# Fitting an antibody to a helical face of a Lachnospiraceae sigma factor

The helical site on this Lachnospiraceae sigma factor posed a mixed chemical problem. Leucine, isoleucine, valine and aromatic side chains lay among glutamates, aspartates and basic residues, so a binder had to cover greasy surface without burying charges unpartnered.

The target sequence, possibly a single domain of the protein: MTKEQLGSLILDSERQLYSTAKTILFSDYDCADAIQETIVKAFSNVGTLKNDNYARTWLIRILINECYSLVRKSSKFIPLENLADRQEPESEKQRITVNCIQP

The starting antibody Fv: VH: QVQLQQSGPELVRPGVSVKISCKGSGYSSSFYLIHWVKQSHAESLEWIGVIIFGIGITNYNQKFKDKATMTVDISSSTAYLELARLTSEDSAIYYCARGKLLKNAFAYWGQGTLVTVSS VL: DIVMTQTPKFLLVSAGDKVTITCKASQSVGNYATWYQQKPGQSPKLLIYYDSNRHTGVPDRFTGSGYGTDFTFTISTVQAEDLAVYFCQQTFNRPYTFGGGTKVEIK

Modelled complex:
């Protein structure tokens, strides 16, 4: 997937990105921060996407990871375990190798 | 604090082009959205389009796709709006704006660039 | 394109009056409605986003409400410094269209 194709996908996914972040984060400001970091990481790592058919799923998984990272920093630690246990992340249903997603 | 500094007023003849600049300052985010807005008079705001700063990906209001060209220069942190084949209907104040989220609210606005097209 | 029909176009009021401005969208925009204030000679300033959220530093007298197609912006007790043109905007679908504006003047 080219960076141009990724940019178009992000613009077309704005509502989904926001609605997904709102299921994890309670503050609009935290949602904006998570989405901004998602965009940065997606563009930095688009070259590692092996199958363009999974680009939207890949983008949403980066966002979910950013949301959880932000919850940990704000000392809202416990809800992450409950969310993971009750809702299997889409990343666990699809084995997409993303070399750029860091711990 | 995010600040957007636009180029100064332009007085041009019909049929020529003008290029407006919008220089960002504040935090050095690699990727953010710059919107352009036309104000023809006090009660008329029109969204021209959006450009992803960092890669130059654009989405235009269809009304402006043959009039406006948005570009970026990453090294100078500057976005540009070029207006082609100017007529008196293009006389307006042009703003750049940066959203709080991707597209949801324009929290930061440049000071505006007055373009006057005179015969 | 989503049309934002903003009413009224003009209000002449006294300080302390309640100002009510409405926007109707030609289709549902969820809660993606935004309100701006533009004082004479200034750039637009964000007041309300996502229908009812007040931007940082915006006084309590400015409120927004609505969902879907019908949105209301209110100044509970208008002040002399509130003389401005007010705009609604939808950011649900591109192009992100504005209302036609409401000029508020103070007697």
């Amino acid at each position: 997937m080219t960076k141009e194709q990724l940019g178009s996908l992000i613009l077309d996914s704005e509502r989904q990105l926001y609605s997904t972040a709102k299921t994890i984060l309670f503050s609009d400001y935290d949602c904006a921060d998570a989405i901004q970091e998602t965009i940065v990481k997606a563009f930095s790592n688009v070259g590692t996407l092996k199958n363009d058919n999974y680009a939207r799923t890949w983008l949403i998984r980066i966002l979910i990871n950013e949301c959880y990272s932000l919850v940990r920093k704000s000392s809202k630690f416990i809800p992450l375990e409950n969310l993971a246990d009750r809702q299997e992340p889409e990343s666990e249903k699809q084995r997409i190798t993303v070399n750029c997603i860091q711990p | 604090q995010v600040q957007l500094q636009q180029s100064g007023p332009e007085l041009v003849r019909p049929g020529v082009s003008v290029k407006i600049s919008c220089k960002g300052s504040g935090y050095s985010s690699s990727f953010y959205l710059i919107h352009w807005v036309k104000q023809s008079h006090a009660e008329s705001l029109e969204w021209i389009g959006v450009i992803i700063f960092g890669i130059g990906i654009t989405n235009y209001n269809q009304k402006f796709k043959d009039k406006a060209t948005m570009t970026v220069d990453i090294s100078s942190s500057t976005a540009y709006l070029e207006l082609a084949r100017l007529t008196s209907e293009d006389s307006a104040i042009y703003y750049c704006a940066r959203g709080k989220l991707l597209k949801n609210a324009f929290a930061y606005w440049g000071q505006g660039t007055l373009v006057t097209v005179s015969s | 394109d989503i049309v934002m029909t903003q009413t009224p176009k003009f209000l002449l009021v006294s300080a302390g009056d309640k100002v009510t401005i409405t926007c109707k969208a030609s289709q549902s925009v969820g809660n993606y409605a935004t309100w701006y204030q533009q004082k004479p000679g200034q750039s637009p300033k964000l007041l309300i986003y996502y229908d009812s959220n007040r931007h940082t530093g915006v006084p309590d007298r400015f409120t927004g409400s609505g969902y879907g197609t019908d949105f209301t912006f209110t100044i509970s007790t208008v002040q002399a410094e509130d003389l401005a043109v007010y705009f609604c905007q939808q950011t649900f679908n591109r192009p992100y269209t504005f209302g036609g504006g409401t000029k508020v003047e103070i007697k």

Numbering runs sequentially along each chain, not by an antibody scheme, and antibody residues are labelled heavy or light. Nothing here was measured; all structures and outcomes are computational predictions. A script chose each candidate's changes and applied them to the reference, the best design up to that point.

## Candidate 1

Light Tyr49 went to Thr, light Phe92 to Tyr and light Arg94 to Gln. Honestly, this mutant looked like a step backward in the prediction. In CDR-L3, light Arg94 had lain against target Leu11 and formed a salt bridge with target Asp12, while light Phe92 held target Arg15 through packing and a backbone hydrogen bond. Light Tyr49, in the framework, had no consistent partner. No reliable pose emerged, so the lost positive charge was only a suspect.

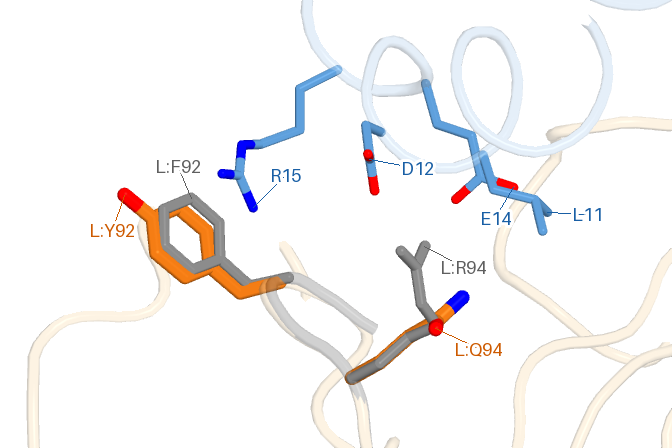
Light Arg94 to Gln and Phe92 to Tyr, overlaid on the reference pose, with old side chains gray, new ones orange and target Leu11, Asp12, Glu14 and Arg15 blue. Only one of the repeated predictions is pictured each time, with dashes for its possible hydrogen bonds; some don't hold up in repeat predictions, and the text doesn't count them.

## Candidate 2

Heavy Phe31 went to Arg, light Tyr32 to Lys and light Thr56 to Met. My guess from the modelling was that binding weakened. Heavy Phe31, in CDR-H1, had covered target Ile39 and Val40, and light Tyr32, in CDR-L1, had leaned on target Arg15; light Thr56 made no regular contact. The mutant could not be placed with confidence, but positive charges plausibly suited neither a greasy patch nor a neighbouring arginine.

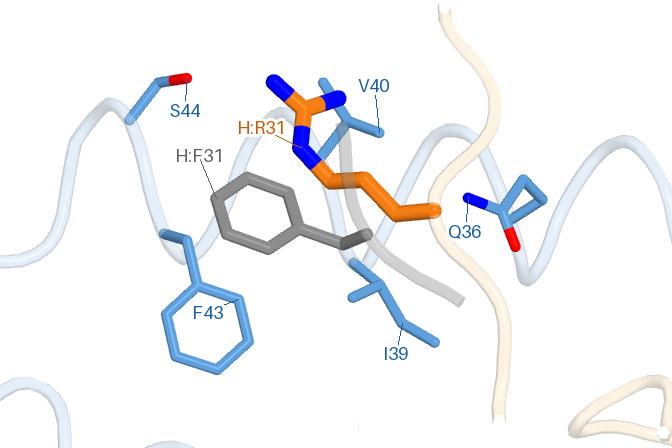
Heavy Phe31 to Arg, overlaid on the reference pose, near target Gln36, Ile39, Val40 and Phe43.

## Candidate 3

The bottom line on heavy Ile55 to Met, light Tyr49 to Gly and light Tyr50 to His: predicted binding was essentially unaffected. The methionine in CDR-H2 rested on target Phe43 as isoleucine had, light His50 grazed target Tyr18, and light position 49 stayed unengaged. Contacts shuffled around CDR-H3 and heavy Ile57 left target Glu4, with no apparent net effect.

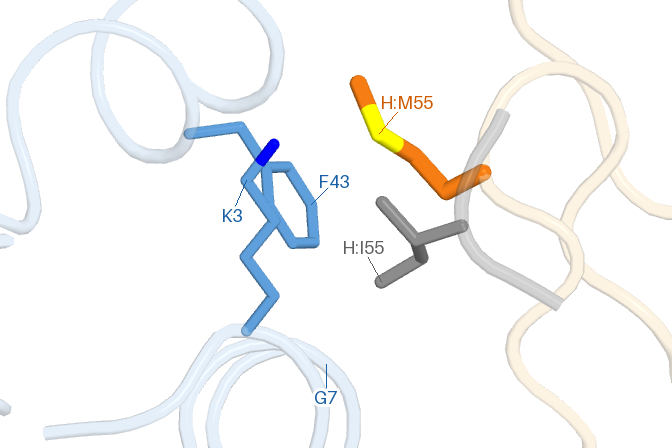
Heavy Ile55 to Met near target Lys3, Gly7 and Phe43.

## Candidate 4

Heavy Ile52 went to Ser, light Phe92 to Leu and light Asn93 to His. Frankly, the computed result looked like a setback. Heavy Ile52 had sat against target Leu11 and light Phe92 against target Arg15, whereas light Asn93 had no lasting contact. A small polar serine probably covered leucine poorly, though the uncertain pose and accompanying changes left the cause open.

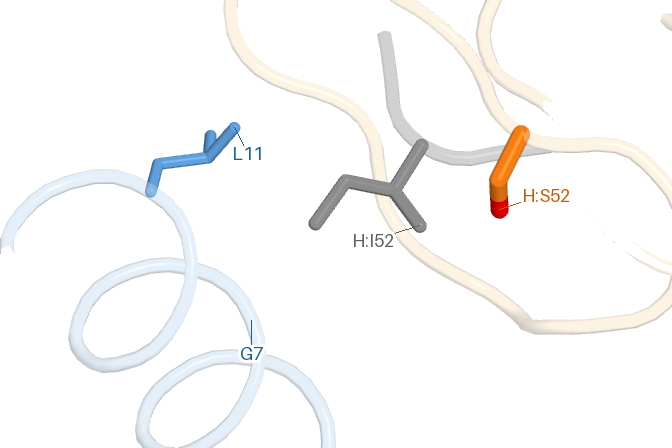
Heavy Ile52 to Ser near target Gly7 and Leu11.

## Candidate 5

Heavy Phe31 went to Trp, light Tyr32 to Leu and light Phe92 to His. My reading was that predicted binding stayed about the same. Tryptophan still covered target Ile39 and Val40, although the backbone hydrogen bond to target Gln36 gave way to packing. Both light positions largely released target Arg15. A new hydrogen bond from light Tyr50 to target Glu14 may have compensated.

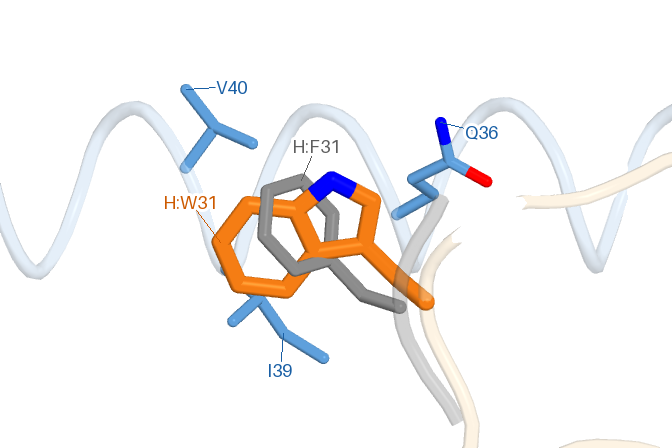
Heavy Phe31 to Trp near target Gln36, Ile39 and Val40, with the old binder overlaid on the new pose.

## Candidate 6

The upshot of heavy Phe31 to Ala and heavy Lys100 to Gly: little difference in modelled binding. Alanine kept the backbone bond to target Gln36 and still touched Ile39, but lost Val40. The pose shifted, heavy Leu102 left target Ile35, and the previously unengaged heavy position 100 brushed target Glu14. The ring at heavy 31 seemed dispensable in this setting.

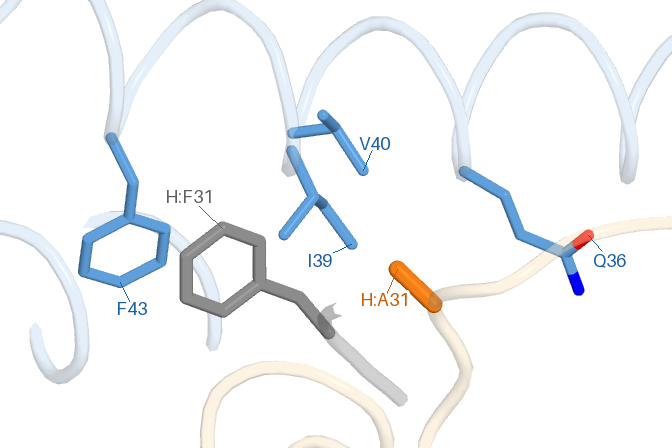
Heavy Phe31 to Ala near target Gln36, Ile39, Val40 and Phe43.

## Candidate 7

Heavy Tyr32 went to Phe, light Tyr32 to Glu and light Arg94 to Phe. Honestly, the prediction looked like a loss. Heavy Tyr32 had only skimmed target Gln36, but the light changes removed a ring from target Arg15 and the charged partner of target Asp12. There was no trustworthy pose to inspect. As in candidate 1, I suspected that this acidic patch preferred a cation at light 94.

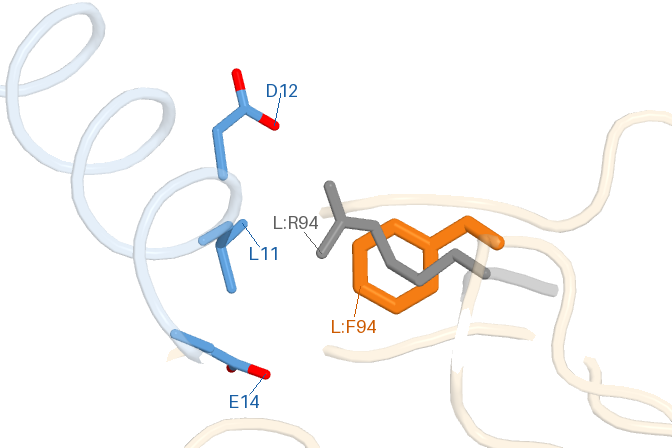
Light Arg94 to Phe near target Leu11, Asp12 and Glu14.

## Candidate 8

Heavy Phe31 went to Tyr and light Asn93 to Gly. My guess from the calculation was that binding hardly changed. Tyrosine reproduced phenylalanine's contacts with target Gln36, Ile39 and Val40, so its hydroxyl appeared to be tolerated. Light Gly93 came only marginally against target Arg15.

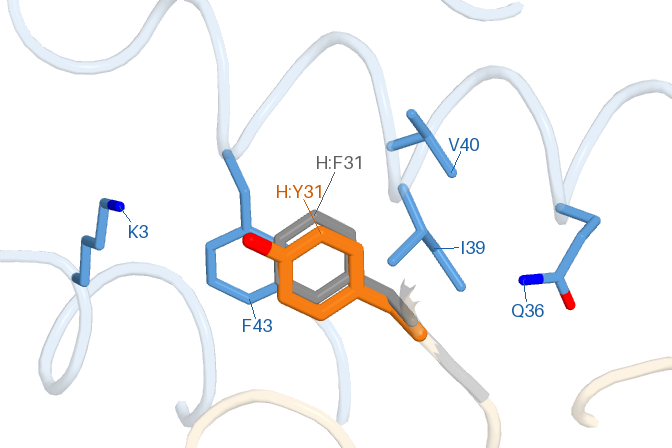
Heavy Phe31 to Tyr near target Gln36, Ile39, Val40 and Phe43.

## Candidate 9

The bottom line on heavy Phe31 to Trp and light Tyr32 to Gly: much the same predicted binding. In a shifted pose, the larger ring kept the old contacts and reached target Phe43, while glycine nearly abandoned target Arg15. These effects may have cancelled, or both may have been small. The starting design was still the reference.

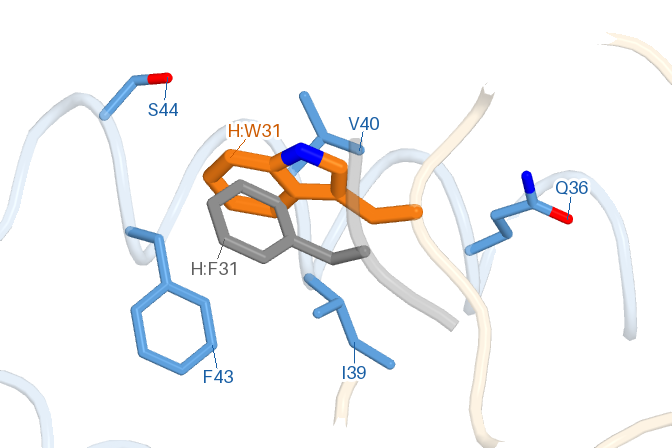
Heavy Phe31 to Trp near target Gln36, Ile39, Val40 and Phe43.

## Candidate 10

Heavy Phe31 went to Tyr, heavy Phe53 to Thr and light Arg94 to Lys. Honestly, this mutant looked like an improvement in the prediction, and it became the reference. Lysine kept the positive charge but paired with target Glu14 instead of Asp12, and hydrogen-bonded to the backbone of target Leu11. Heavy Tyr31 extended to target Phe43, and light Tyr49 gained a hydrogen bond to target Asp28. Heavy position 53 had no stable contact before or after. Since heavy Tyr31 had brought no gain in candidate 8, lysine was my preferred explanation, though it was never tested alone.

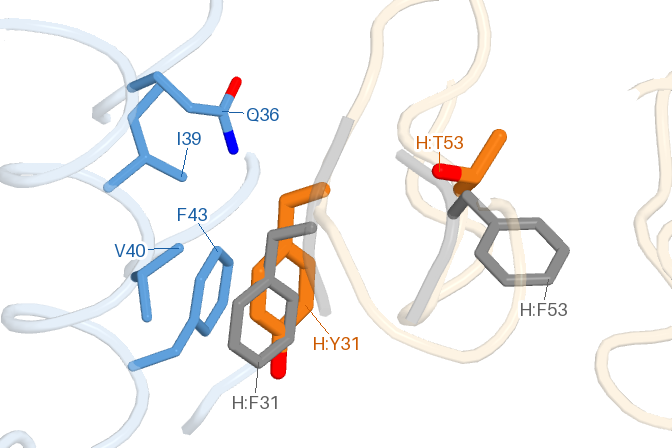
Heavy Phe31 to Tyr and Phe53 to Thr, with target Gln36, Ile39, Val40 and Phe43.

## Candidate 11

Heavy Ser30 went to Lys, heavy Ile55 to Val and heavy Leu101 to Val. My reading was that predicted binding strengthened greatly, and all three changes were carried forward. In CDR-H3, heavy position 101 moved from target Ile39 to Asp28 and Tyr29. Heavy Val55 kept target Phe43 but dropped Lys3, heavy position 30 lost its faint touch on target Gln36, and heavy Leu33 settled against target Leu11. The shorter valines perhaps let the loops seat better, but the contacts did not explain so large a gain.

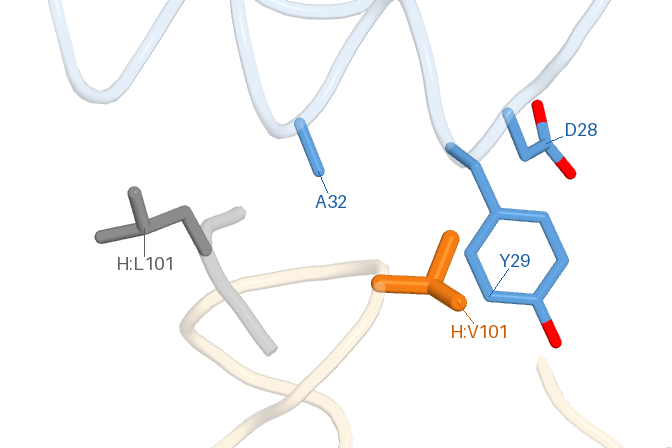
Heavy Leu101 to Val near target Asp28, Tyr29 and Ala32, with the old binder overlaid on the new pose.

## Candidate 12

The upshot of light Tyr50 to Trp and light Asn93 to Gln: far poorer computed binding. The tryptophan in CDR-L2 lay against target Tyr18 just as tyrosine had. Light Asn93 had by now acquired a hydrogen bond to target Arg15, which the longer glutamine lost. Either that loss or the bulkier ring could have been responsible.

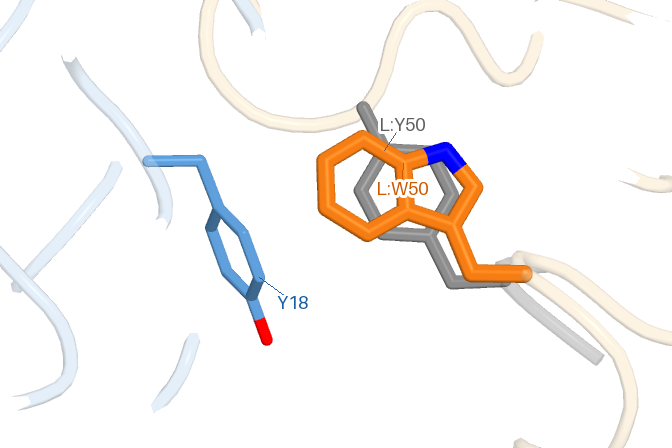
Light Tyr50 to Trp beside target Tyr18.

## Candidate 13

Heavy Tyr31 went to Trp and heavy Val50 to Ile. Frankly, the modelled mutant looked like a long step backward. The contacts offered no explanation: tryptophan retained target Gln36, Ile39, Val40 and Phe43, and isoleucine retained target Leu11. Tryptophan had been tolerated earlier, so I suspected crowding at heavy 50, although the remodelled interface might also have had less room for the ring.

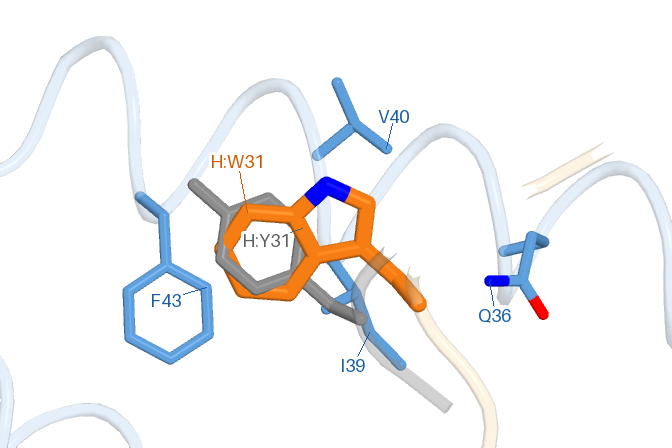
Heavy Tyr31 to Trp near target Gln36, Ile39, Val40 and Phe43.

## Candidate 14

Heavy Ile57 went to Val and heavy Leu102 to Gly. My guess from the modelling was that binding strengthened, and both changes entered the reference. Heavy Val57 kept target Glu4 and Gly7 and added Ser8. Heavy position 102 traded packing against target Tyr18 for a backbone hydrogen bond to Glu14, while light Tyr32 picked up target Tyr18. Heavy Val101 gained target Ile10 and Ile39, though heavy Leu33 lost target Leu11. Glycine's small size and flexibility may have let CDR-H3 approach more closely, but its share could not be separated from valine's.

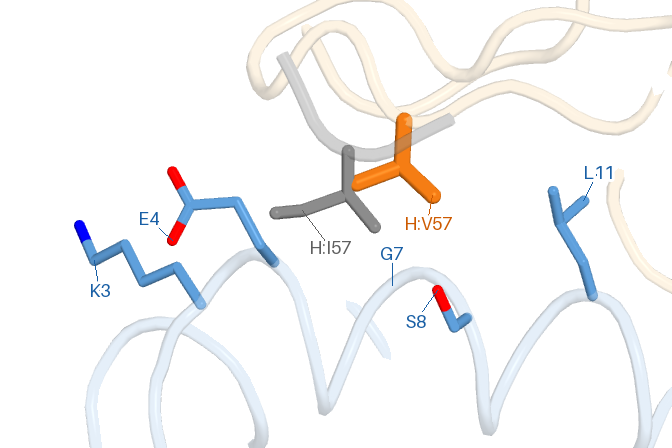
Heavy Ile57 to Val near target Glu4, Gly7 and Ser8.

## Candidate 15

The bottom line on heavy Tyr31 to Gln, heavy Val57 to Ile and light Tyr50 to Arg: much poorer predicted binding. Glutamine gave up target Val40 and Phe43, and isoleucine gave up target Ser8. Hydrogen bonds from heavy Ser29 to target Gln36 and heavy Asn104 to target Glu14 vanished, and light Tyr32 left target Tyr18. Light Arg50 added a hydrogen bond to that tyrosine and a salt bridge to target Asp28, apparently too little to offset the losses.

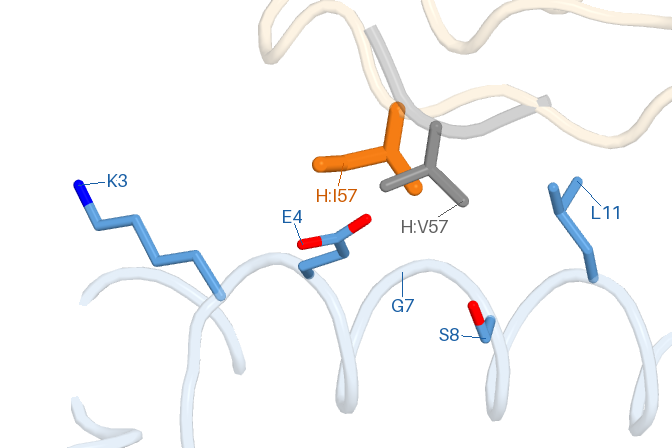
Heavy Val57 to Ile near target Glu4, Gly7 and Ser8.

## What this target wanted

Candidate 14 was the best design, with a confidently modelled interface and predicted binding far better than at the start. It carried heavy Lys30, Tyr31, Thr53, Val55, Val57, Val101 and Gly102, together with light Lys94.

Its sequence: VH: QVQLQQSGPELVRPGVSVKISCKGSGYSSKYYLIHWVKQSHAESLEWIGVIITGVGVTNYNQKFKDKATMTVDISSSTAYLELARLTSEDSAIYYCARGKVGKNAFAYWGQGTLVTVSS VL: DIVMTQTPKFLLVSAGDKVTITCKASQSVGNYATWYQQKPGQSPKLLIYYDSNRHTGVPDRFTGSGYGTDFTFTISTVQAEDLAVYFCQQTFNKPYTFGGGTKVEIK

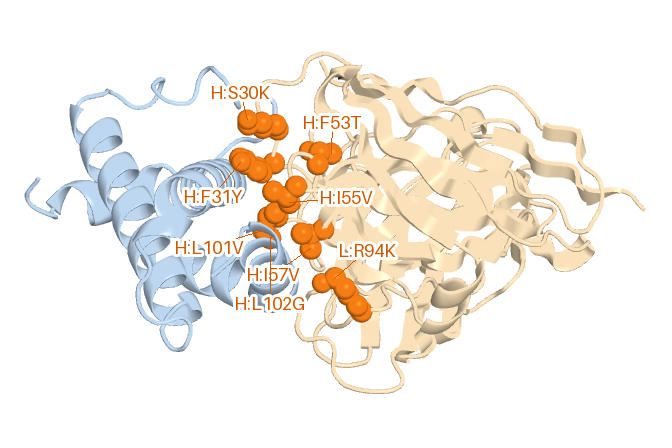
The final complex, with the target pale blue, the binder pale orange and side chains that differ from the start as orange spheres.

The predictions favored a heavy chain that covered the greasy surface with modest bulk. Heavy Tyr31 spanned target Ile39, Val40 and Phe43, while heavy Val50 and Ile52 covered target Leu11. Compact valines suited heavy 55 against target Phe43, heavy 57 near target Gly7, and heavy 101 among target Ile10, Ile35 and Ile39.

They also favored partners for the polar groups. Target Glu14 was held by a cation, light Lys94, along with light Tyr96, heavy Asn104 and the backbone of heavy Gly102. Light Tyr32, Phe92 and Asn93 met target Arg15, light Tyr50 met target Tyr18, light Tyr49 met target Asp28, and heavy Ser29 met target Gln36.

The predictions disfavored candidates with a neutral residue at light 94, a charge at light 32, serine at heavy 52, long polar side chains at heavy 31, or extra bulk at heavy 50, light 50 or light 93. Because every change came with others, these remain inferences about what to avoid.